The target is an HTH dtxR-type domain-containing protein from Thermotogae.

Target sequence: MGISESLEDYLKSVYQIQIEKDFARVKDVVEILGVKTSSVISALKKLSENGLVDYEKYRYIRLTQAGLMQASLLFEKHNSLKTFLEEVLYIESRKAGELAHGLEHHLNQELLTKMEAVTRFFAEDPELLKKLQTYVDDYEKESQVTLDRQESGKVYRVEAVRGDPELKRRLLSMGVLPGTEIFLEAIAPLGDPIEIKVRGYRLSLRKKEARAVVVESI

Starting nanobody, numbered sequentially along its chain: QGQLVESGGGLVQPGGSLRLSCADAGDIFAYIIMAWYRQAPGKERELVARIFPVGYIFYADFVKGRFTISRDNAKSTLYLQMNSLKPEDTAMYYCARIFDVLDRGPENAYWGQGTRVTVSA

The predicted pose of the binder on its target:
């Protein structure tokens, strides 16, 4: 059985201090976490009850072997997630670290193991990794916000019109062209049809037709 | 205790090989993230390779399969096998324990004294 996220932070802090200084004191934990001495003492007692810390009042603090094992796994989760974000998804290193911190408490070991495997797979083949990253870039371009996914009661600006030539000609001839503002009046309960107002005219679009219209919020 | 001692550096010709060792006098080696860093004259310290307790390994891009990091938990020793050495690999090489999940760079690690590697052109 694991420990709470709060206790995990205390466990990680003792681990960090012990690596640097070979042992920890309550004041070291207070300094790193910025919390009250009473909170640190309470957490250390709970960690000791769980067999993760050797703690005696007024003495030095060290992790047990179980505590060291559990702390090292917590750091593995962080670093595995950061490496995936940074190396596979090419997210900038500082931002990847920030995202890893925000996500690590919500991920299970199965997901992290699979992410690590994917990371290793691509790390061994830079040419294949480049191919993946090109695909991701193209996919992101194709995921641009389309009219069929917007909320009614707002104004949007058309960025582009995509789709087959006949649909494009129809939409353009009705005034749905890049730079034009559209008011999304209503969306039927099933998402189809979509009622818009453009240049003073009301148009009714099927969901597939609205999917051809790329928009930005104003 | 907690002292890291690197060895195995030296002078080598381009294309040559060296094996660096790092003995960790502490008693928690098996449970910590270990790394090799290097620093060329006038440059900042940079990561070469990192190895986790459970065996996951990360290499900097410039390694390109030439270097292999490994660890022997029974001997509390970290290794770096360096093959196909180039003049630009000339640097002081440092063993490190990594302890900062915020990834703030080399100031958040415990360092050894370093061992010099010189690859003469």
């Amino acid at each position: 059985m694991g420990i709470s996220e709060s206790l995990e932070d205390y466990l990680k802090s003792v681990y960090q201090i012990q690596i640097e200084k070979d042992f920890a004191r309550v004041k070291d934990v207070v300094e790193i976490l910025g919390v009250k001495t009473s909170s640190v003492i309470s957490a250390l007692k709970k960690l000791s009850e769980n067999g993760l810390v050797d703690y005696e009042k007024y003495r030095y603090i060290r992790l047990t072997q179980a505590g060291l094992m559990q702390a090292s796994l917590l750091f593995e989760k962080h670093n595995s997630l950061k490496t995936f974000l940074e190396e596979v998804l090419y997210i900038e290193s500082r931002k990847a670290g920030e995202l890893a911190h925000g996500l690590e408490h919500h991920l299970n070991q199965e997901l992290l193991t699979k992410m690590e495997a994917v990371t290793r797979f691509f790390a061994e083949d830079p040419e294949l990794l480049k191919k993946l990253q090109t695909y991701v870039d193209d996919y992101e371009k194709e995921s641009q916000v389309t009219l069929d996914r917007q909320e009614s009661g707002k104004v949007y600006r058309v960025e582009a019109v995509r789709g087959d030539p006949e649909l494009k000609r129809r939409l353009l001839s009705m005034g749905v062209l890049p730079g034009t503002e559209i008011f999304l009046e209503a969306i039927a309960p099933l998402g189809d049809p979509i009622e818009i107002k453009v240049r003073g005219y009301r148009l009714s679009l099927r969901k597939k037709e609205a999917r051809a219209v790329v928009v930005e919020s104003i | 205790q907690g002292q890291l001692v690197e060895s195995g550096g030296g002078l080598v010709q381009p294309g040559g090989s060296l094996r660096l060792s790092c003995a960790d006098a502490g008693d928690i080696f098996a449970y910590i993230i270990m790394a090799w860093y290097r620093q060329a004259p006038g440059k900042e310290r940079e990561l070469v390779a990192r190895i986790f307790p459970v065996g996951y390994i990360f290499y900097a891009d410039f390694v390109k399969g030439r270097f292999t990091i490994s660890r022997d938990n029974a001997k509390s020793t970290l290794y770096l096998q360096m093959n196909s050495l180039k003049p630009e690999d000339t640097a002081m090489y440092y063993c490190a324990r990594i302890f900062d999940v915020l990834d703030r760079g080399p100031e958040n690690a415990y360092w050894g004294q370093g061992t010099r590697v010189t690859v003469s052109a």

All structures and binding effects described here are computed predictions, not laboratory measurements.

## Variant 1: F99T

With F99T, in CDR3, predicted binding is stronger than for the starting design. The binder's Phe99 lies against Gln16, Ile19 and Glu20 on a target helix. Threonine keeps the contacts with Ile19 and Glu20 and adds a hydrogen bond to Glu20. A small side chain with a hydroxyl probably suits this partly polar surface better than a phenyl ring does. This variant becomes the parent, the design on which the next mutation is made.

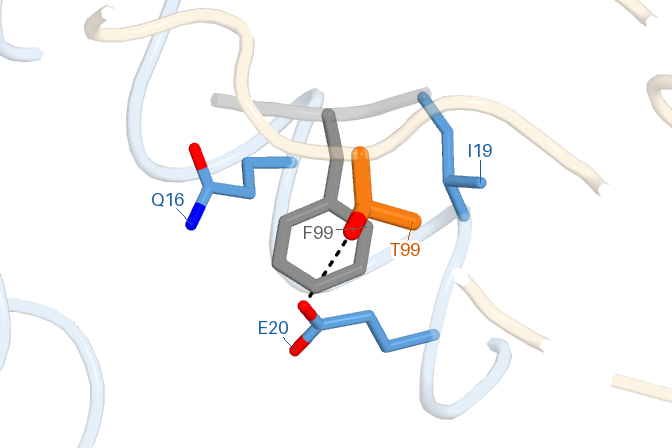
F99T, with the old side chain in gray, the new one in orange, and target residues Gln16, Ile19 and Glu20 in blue. Here and below, any dashes link polar atoms that lie close in one sampled model; the text follows the consensus of the predictions, so the two can differ.

## Variant 2: D100L

The neighboring mutation D100L is expected to hurt binding badly. Asp100 only grazes the target's Gln16 and Phe75, whereas leucine settles against Phe75. Elsewhere in the binder, Tyr31 and Pro53 gain contacts, but Ile98 loses Phe75 and Ile28 loses the target's Gln18 and Ile19. Leucine may displace Ile98, a reminder that a new hydrophobic contact can cost existing ones. Asp100 stays.

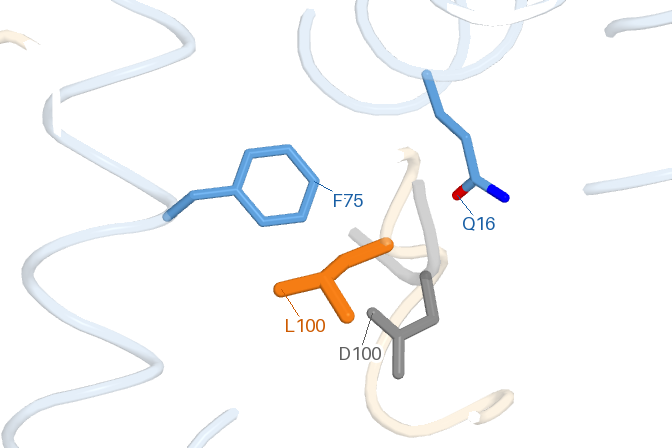
D100L beside the target's Gln16 and Phe75.

## Variant 3: Y31L

In CDR1, Y31L makes predicted binding much weaker. Tyr31 rests on the target's Leu68 and Met69, hydrogen-bonds to Gln65 and makes a backbone hydrogen bond to Tyr15. With leucine, the binder cannot be placed reliably, so its new contacts are unknown. The likely loss is tyrosine's combination of a broad ring for packing and a polar tip. The parent keeps Tyr31.

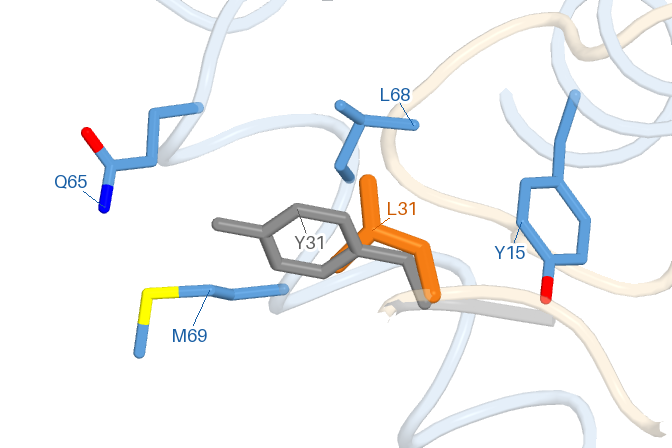
Y31L laid onto the parent's pose, with target residues Tyr15, Gln65, Leu68 and Met69.

## Variant 4: V101E

Predicted binding is weaker with V101E in CDR3. Val101 nestles among the target's Lys12, Tyr15, Gln16 and Phe75, with a backbone hydrogen bond to Gln16. Glutamate gives these up and merely brushes the target's His78. The binder's Ile98 and Leu102 also lose packing, although its Arg50 gains a hydrogen bond to the target's Asn79. A carboxylate is costly to bury, which may keep it out of this site. The mutation is dropped.

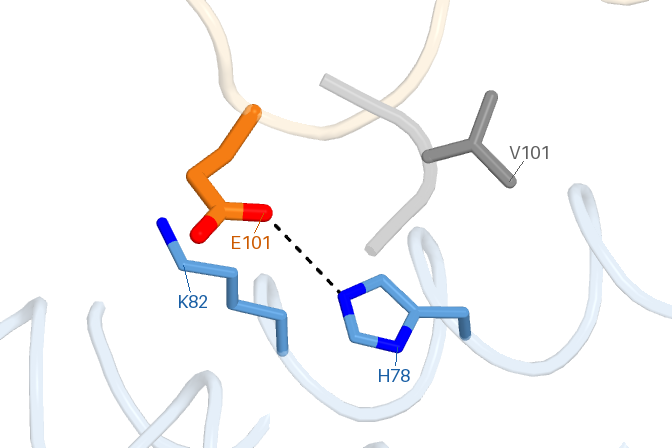
V101E, with the parent laid onto the new pose, near the target's His78 and Lys82.

## Variant 5: V101W

At the same position, V101W is expected to hurt. Tryptophan still reaches the target's Lys12 and Phe75, but trades Tyr15 and Gln16 for His78, where the backbone hydrogen bond now goes. Next door, the binder's Leu102 loses its contact with Lys12. The double ring may be too large to sit where valine does, so Val101 is retained.

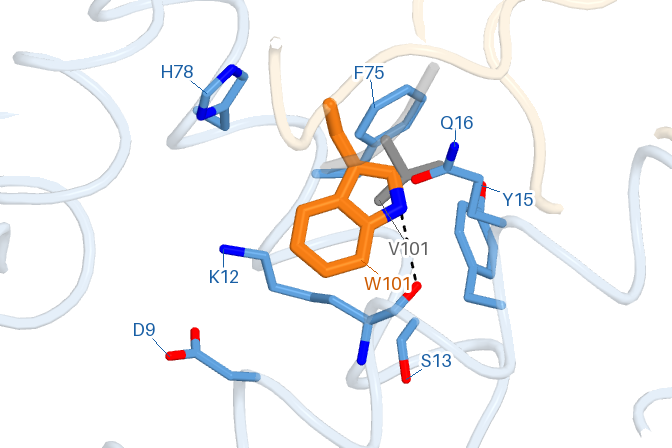
V101W among target residues including Lys12, Tyr15, Gln16, Phe75 and His78.

## Variant 6: D103P

D103P, further along CDR3, gives weaker predicted binding. Asp103 forms a salt bridge with the target's Lys82 and a hydrogen bond with His78, and lies against both. Proline makes neither bond and touches the target's His101 instead. This patch appears to favor a negative charge, which a nonpolar ring cannot supply. The parent is unchanged.

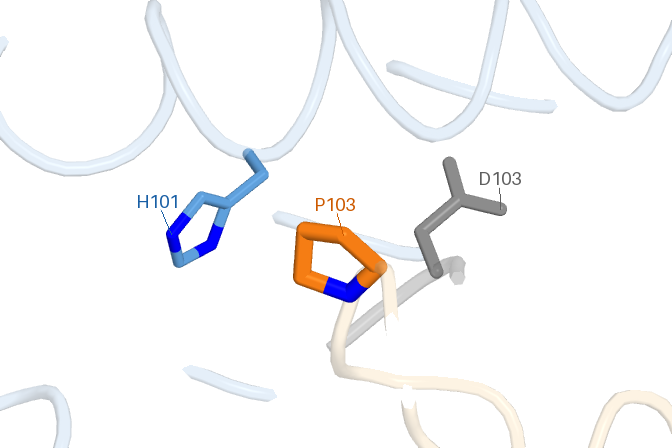
D103P, with the parent laid onto the new pose, beside the target's His101.

## Variant 7: I98P

I98P, near the start of CDR3, is expected to help. Ile98 leans on the target's Phe75, while proline only skims Tyr15 and Ile19, so the local contacts do not explain the gain. The binder shifts as a whole, however. Its Gln1 and Tyr31 gain backbone hydrogen bonds to the target's Asp22 and Ser72, respectively, and Tyr31 adds packing on Gln65. The binder's Asp27 escapes the like charge of Asp22, while its Ile28 gives up the target's Gln18 and Ile19.

Proline restricts the backbone and may favor a loop shape that allows this seating. The new parent carries F99T and I98P.

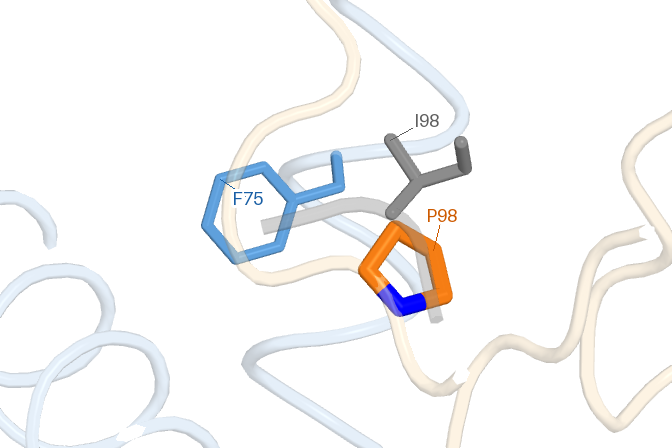
I98P and the target's Phe75.

## Variant 8: I28P

Placing proline in CDR1 with I28P leaves predicted binding far weaker. Both side chains contact the target's Leu68, but the binder's Asp27 again approaches the target's Asp22. The binder's Ile32, Tyr56 and Phe58 also lose packing on the target's Tyr15, Asn79 and Thr83, respectively. Here the backbone restriction may distort the loop and disturb the fit well beyond it. Ile28 is kept.

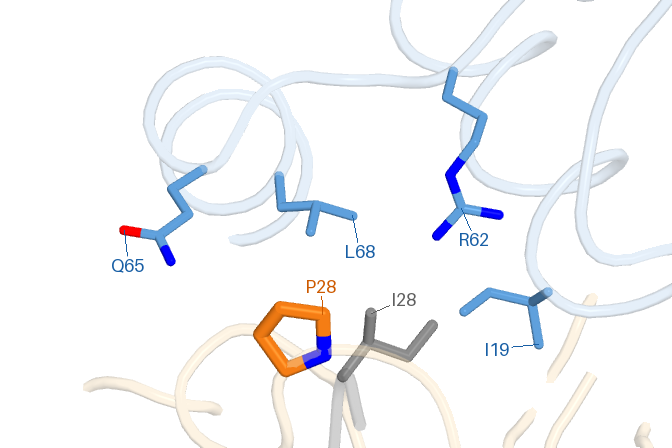
I28P with target residues Ile19, Arg62, Gln65 and Leu68.

## Variant 9: I32L

The CDR1 mutation I32L is expected to hurt binding. The binder's Ile32 fits against a hydrophobic patch formed by the target's Tyr15, Ile19 and Leu68. Leucine makes only glancing contact with the first two, and the binder's Tyr31 loses its backbone hydrogen bond to the target's Ser72. Since the two side chains are isomers, the position of the branch probably makes the difference. Isoleucine remains.

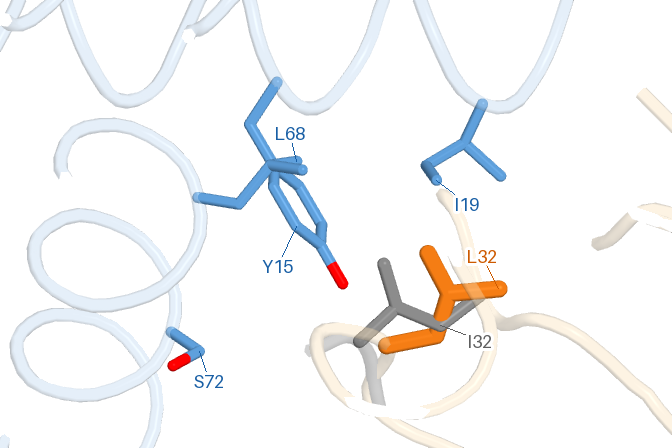
I32L facing the target's Tyr15, Ile19, Leu68 and Ser72.

## Variant 10: F58Y

With F58Y in CDR2, predicted binding is about the same. Either ring rests on the target's Thr83, and the added hydroxyl finds no evident partner. The parent keeps Phe58.

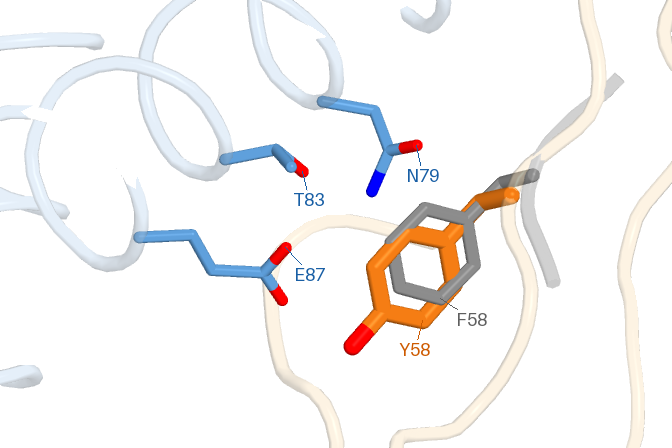
F58Y near target residues Asn79, Thr83 and Glu87.

## Variant 11: V101Y

V101Y is expected to make little difference. In the current parent, Val101 packs only against the target's Phe75, and tyrosine does likewise. The position can therefore accept an aromatic ring, although tryptophan was tried on an earlier parent and the two are not directly comparable. Valine stays.

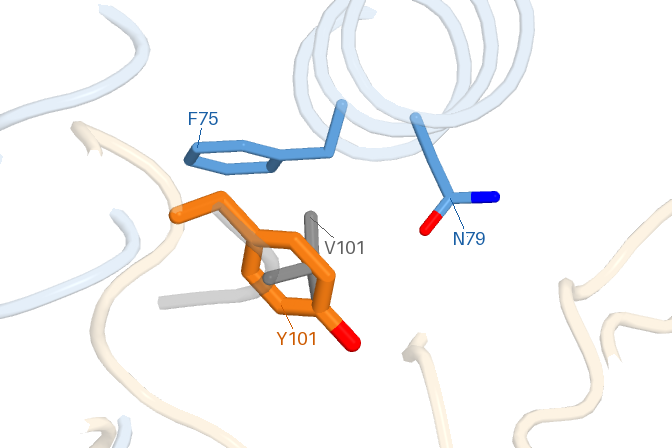
V101Y with the target's Phe75 and Asn79.

## Variant 12: T99Q

Predicted binding becomes much weaker with T99Q. Thr99 sits against the target's Gln16, Ile19 and Glu20, with a backbone hydrogen bond to Gln16. The glutamine variant yields no dependable arrangement of the complex to inspect. Because threonine outperforms both phenylalanine and glutamine, a compact shape seems to matter here along with polarity. Thr99 is retained.

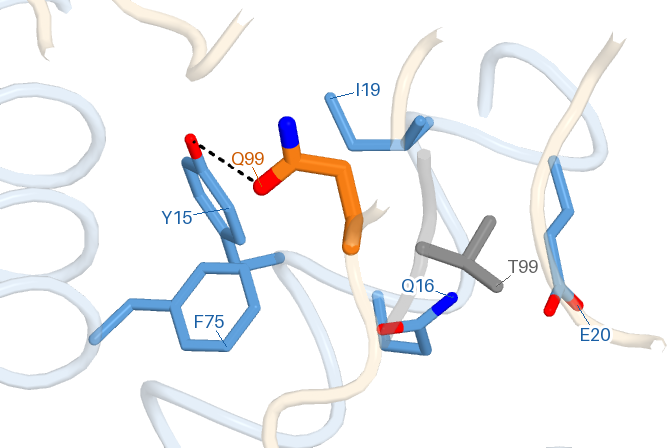
T99Q among the target's Tyr15, Gln16, Ile19, Glu20 and Phe75.

## Variant 13: I33F

I33F, in CDR1, is expected to hurt severely. Ile33 contacts the target's Ser72 and Phe75 and makes a backbone hydrogen bond to Tyr15, whereas phenylalanine holds no consistent contact. The binder's Tyr31 switches its backbone hydrogen bond from Ser72 to Tyr15, and its Ile32 loses Tyr15, though Val101 gains some packing. The ring probably needs more room than the site offers. The mutation is not carried forward.

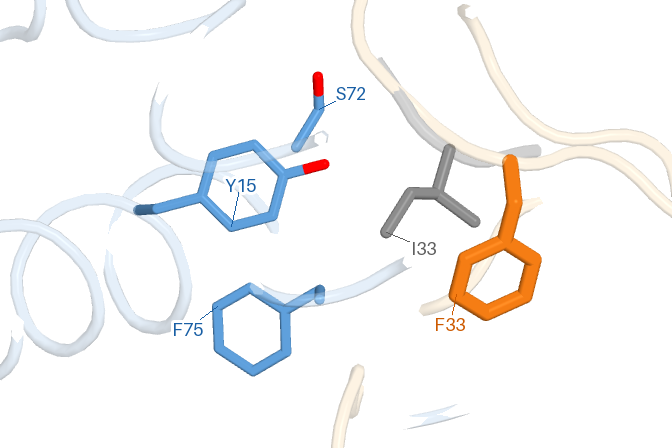
I33F beside target residues Tyr15, Ser72 and Phe75.

## Variant 14: I33V

At the same position, I33V gives stronger predicted binding. Valine preserves the backbone hydrogen bond to the target's Tyr15 and the packing on Ser72 and Phe75. The binder's Arg50 and Pro98 now reach Phe75 too, and its Arg97 meets the target's Ile19, while its Tyr56 and Leu102 lose some packing. Removing one carbon may let the surrounding residues close in, which would also fit the result for phenylalanine. I33V joins F99T and I98P in the parent.

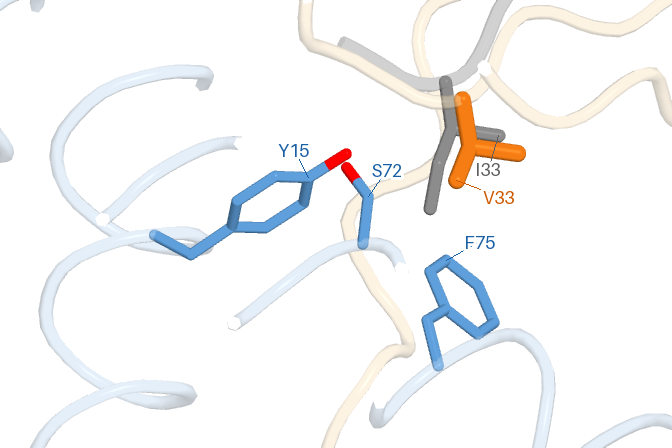
I33V beside target residues Tyr15, Ser72 and Phe75.

## Variant 15: R104K

R104K in CDR3 makes predicted binding far weaker. Arg104 forms a salt bridge with the target's Asp9 and a hydrogen bond to the backbone of the target's Ile32. Lysine has the same charge but makes no lasting contact. Engaging both partners likely takes arginine's longer reach and its several hydrogen-bond donors. Arg104 stays.

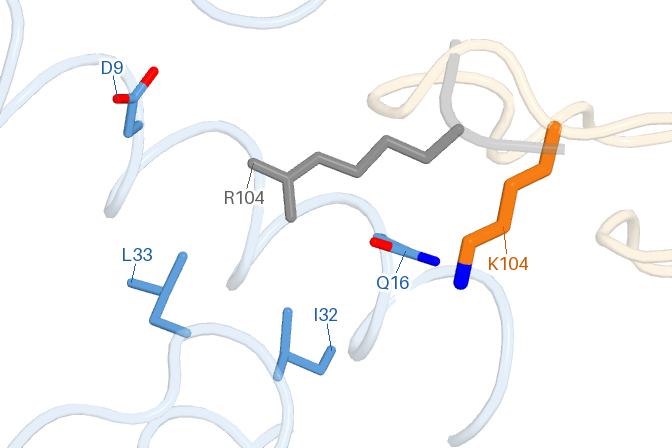
R104K with the target's Asp9, Gln16, Ile32 and Leu33.

## Variant 16: P53K

The CDR2 mutation P53K is expected to hurt greatly. Pro53 lies against the target's Met69 and Ser72, and with lysine the binder's position is too uncertain to assign contacts. A long, charged side chain may fit this spot poorly, and the loop may also depend on proline's rigidity. The parent retains Pro53.

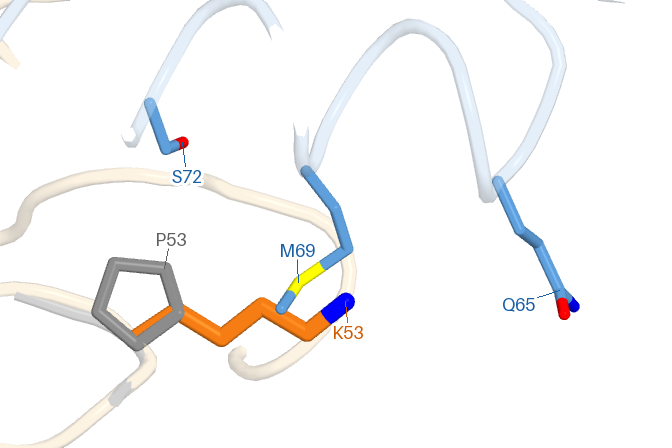
P53K laid onto the parent's pose, with target residues Gln65, Met69 and Ser72.

## Variant 17: P98Y

With P98Y, predicted binding is much weaker. Pro98 touches the target's Phe75 in this parent, but the tyrosine variant has no trustworthy placement. Proline has now fared better than both isoleucine and tyrosine, suggesting that compactness or loop shape counts for more here than a large packing surface. Pro98 is kept.

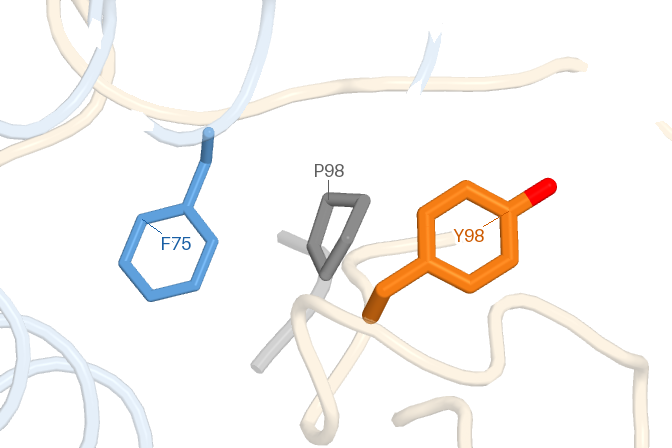
P98Y and the target's Phe75.

## The resulting design

The best design overall carries I33V, I98P and F99T, and its predicted binding is far stronger than that of the starting nanobody.

Final sequence: QGQLVESGGGLVQPGGSLRLSCADAGDIFAYIVMAWYRQAPGKERELVARIFPVGYIFYADFVKGRFTISRDNAKSTLYLQMNSLKPEDTAMYYCARPTDVLDRGPENAYWGQGTRVTVSA

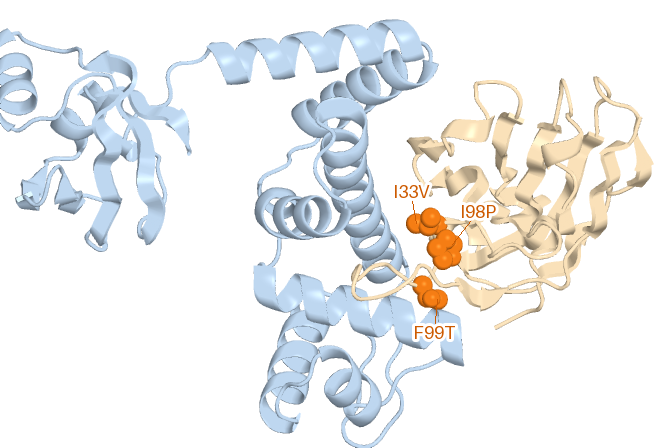
The final complex, with the target in pale blue, the binder in pale orange, and the side chains changed by I33V, I98P and F99T as orange spheres.

The final interface is modelled with confidence and lies mostly on the target's helices. In the binder's CDR1, the predictions favor Tyr31 against the target's Gln65, Leu68 and Met69, along with beta-branched hydrophobic side chains: Ile28 on the target's Leu68, Ile32 on its Tyr15 and Ile19, and the smaller Val33 on its Ser72 and Phe75. In CDR2 they favor proline at 53 and accept phenylalanine or tyrosine at 58. The binder's Arg50, Phe52 and Tyr56 also contact the target around Asn79, but no variant tests them.

In CDR3, the predictions favor proline at 98, a short polar threonine at 99, aspartate over leucine at 100, and valine or tyrosine at 101. They also favor keeping both salt bridges, from the binder's Asp103 to the target's Lys82 and from its Arg104 to the target's Asp9.

They argue against large rings at binder positions 33, 98 and 99, glutamine at 99, glutamate or tryptophan at 101, lysine at 53, leucine at 31, and proline at 28 or 103. Even leucine at 32 and lysine at 104 are expected to hurt, so this target appears to want the particular shape of a side chain as well as its charge or hydrophobicity.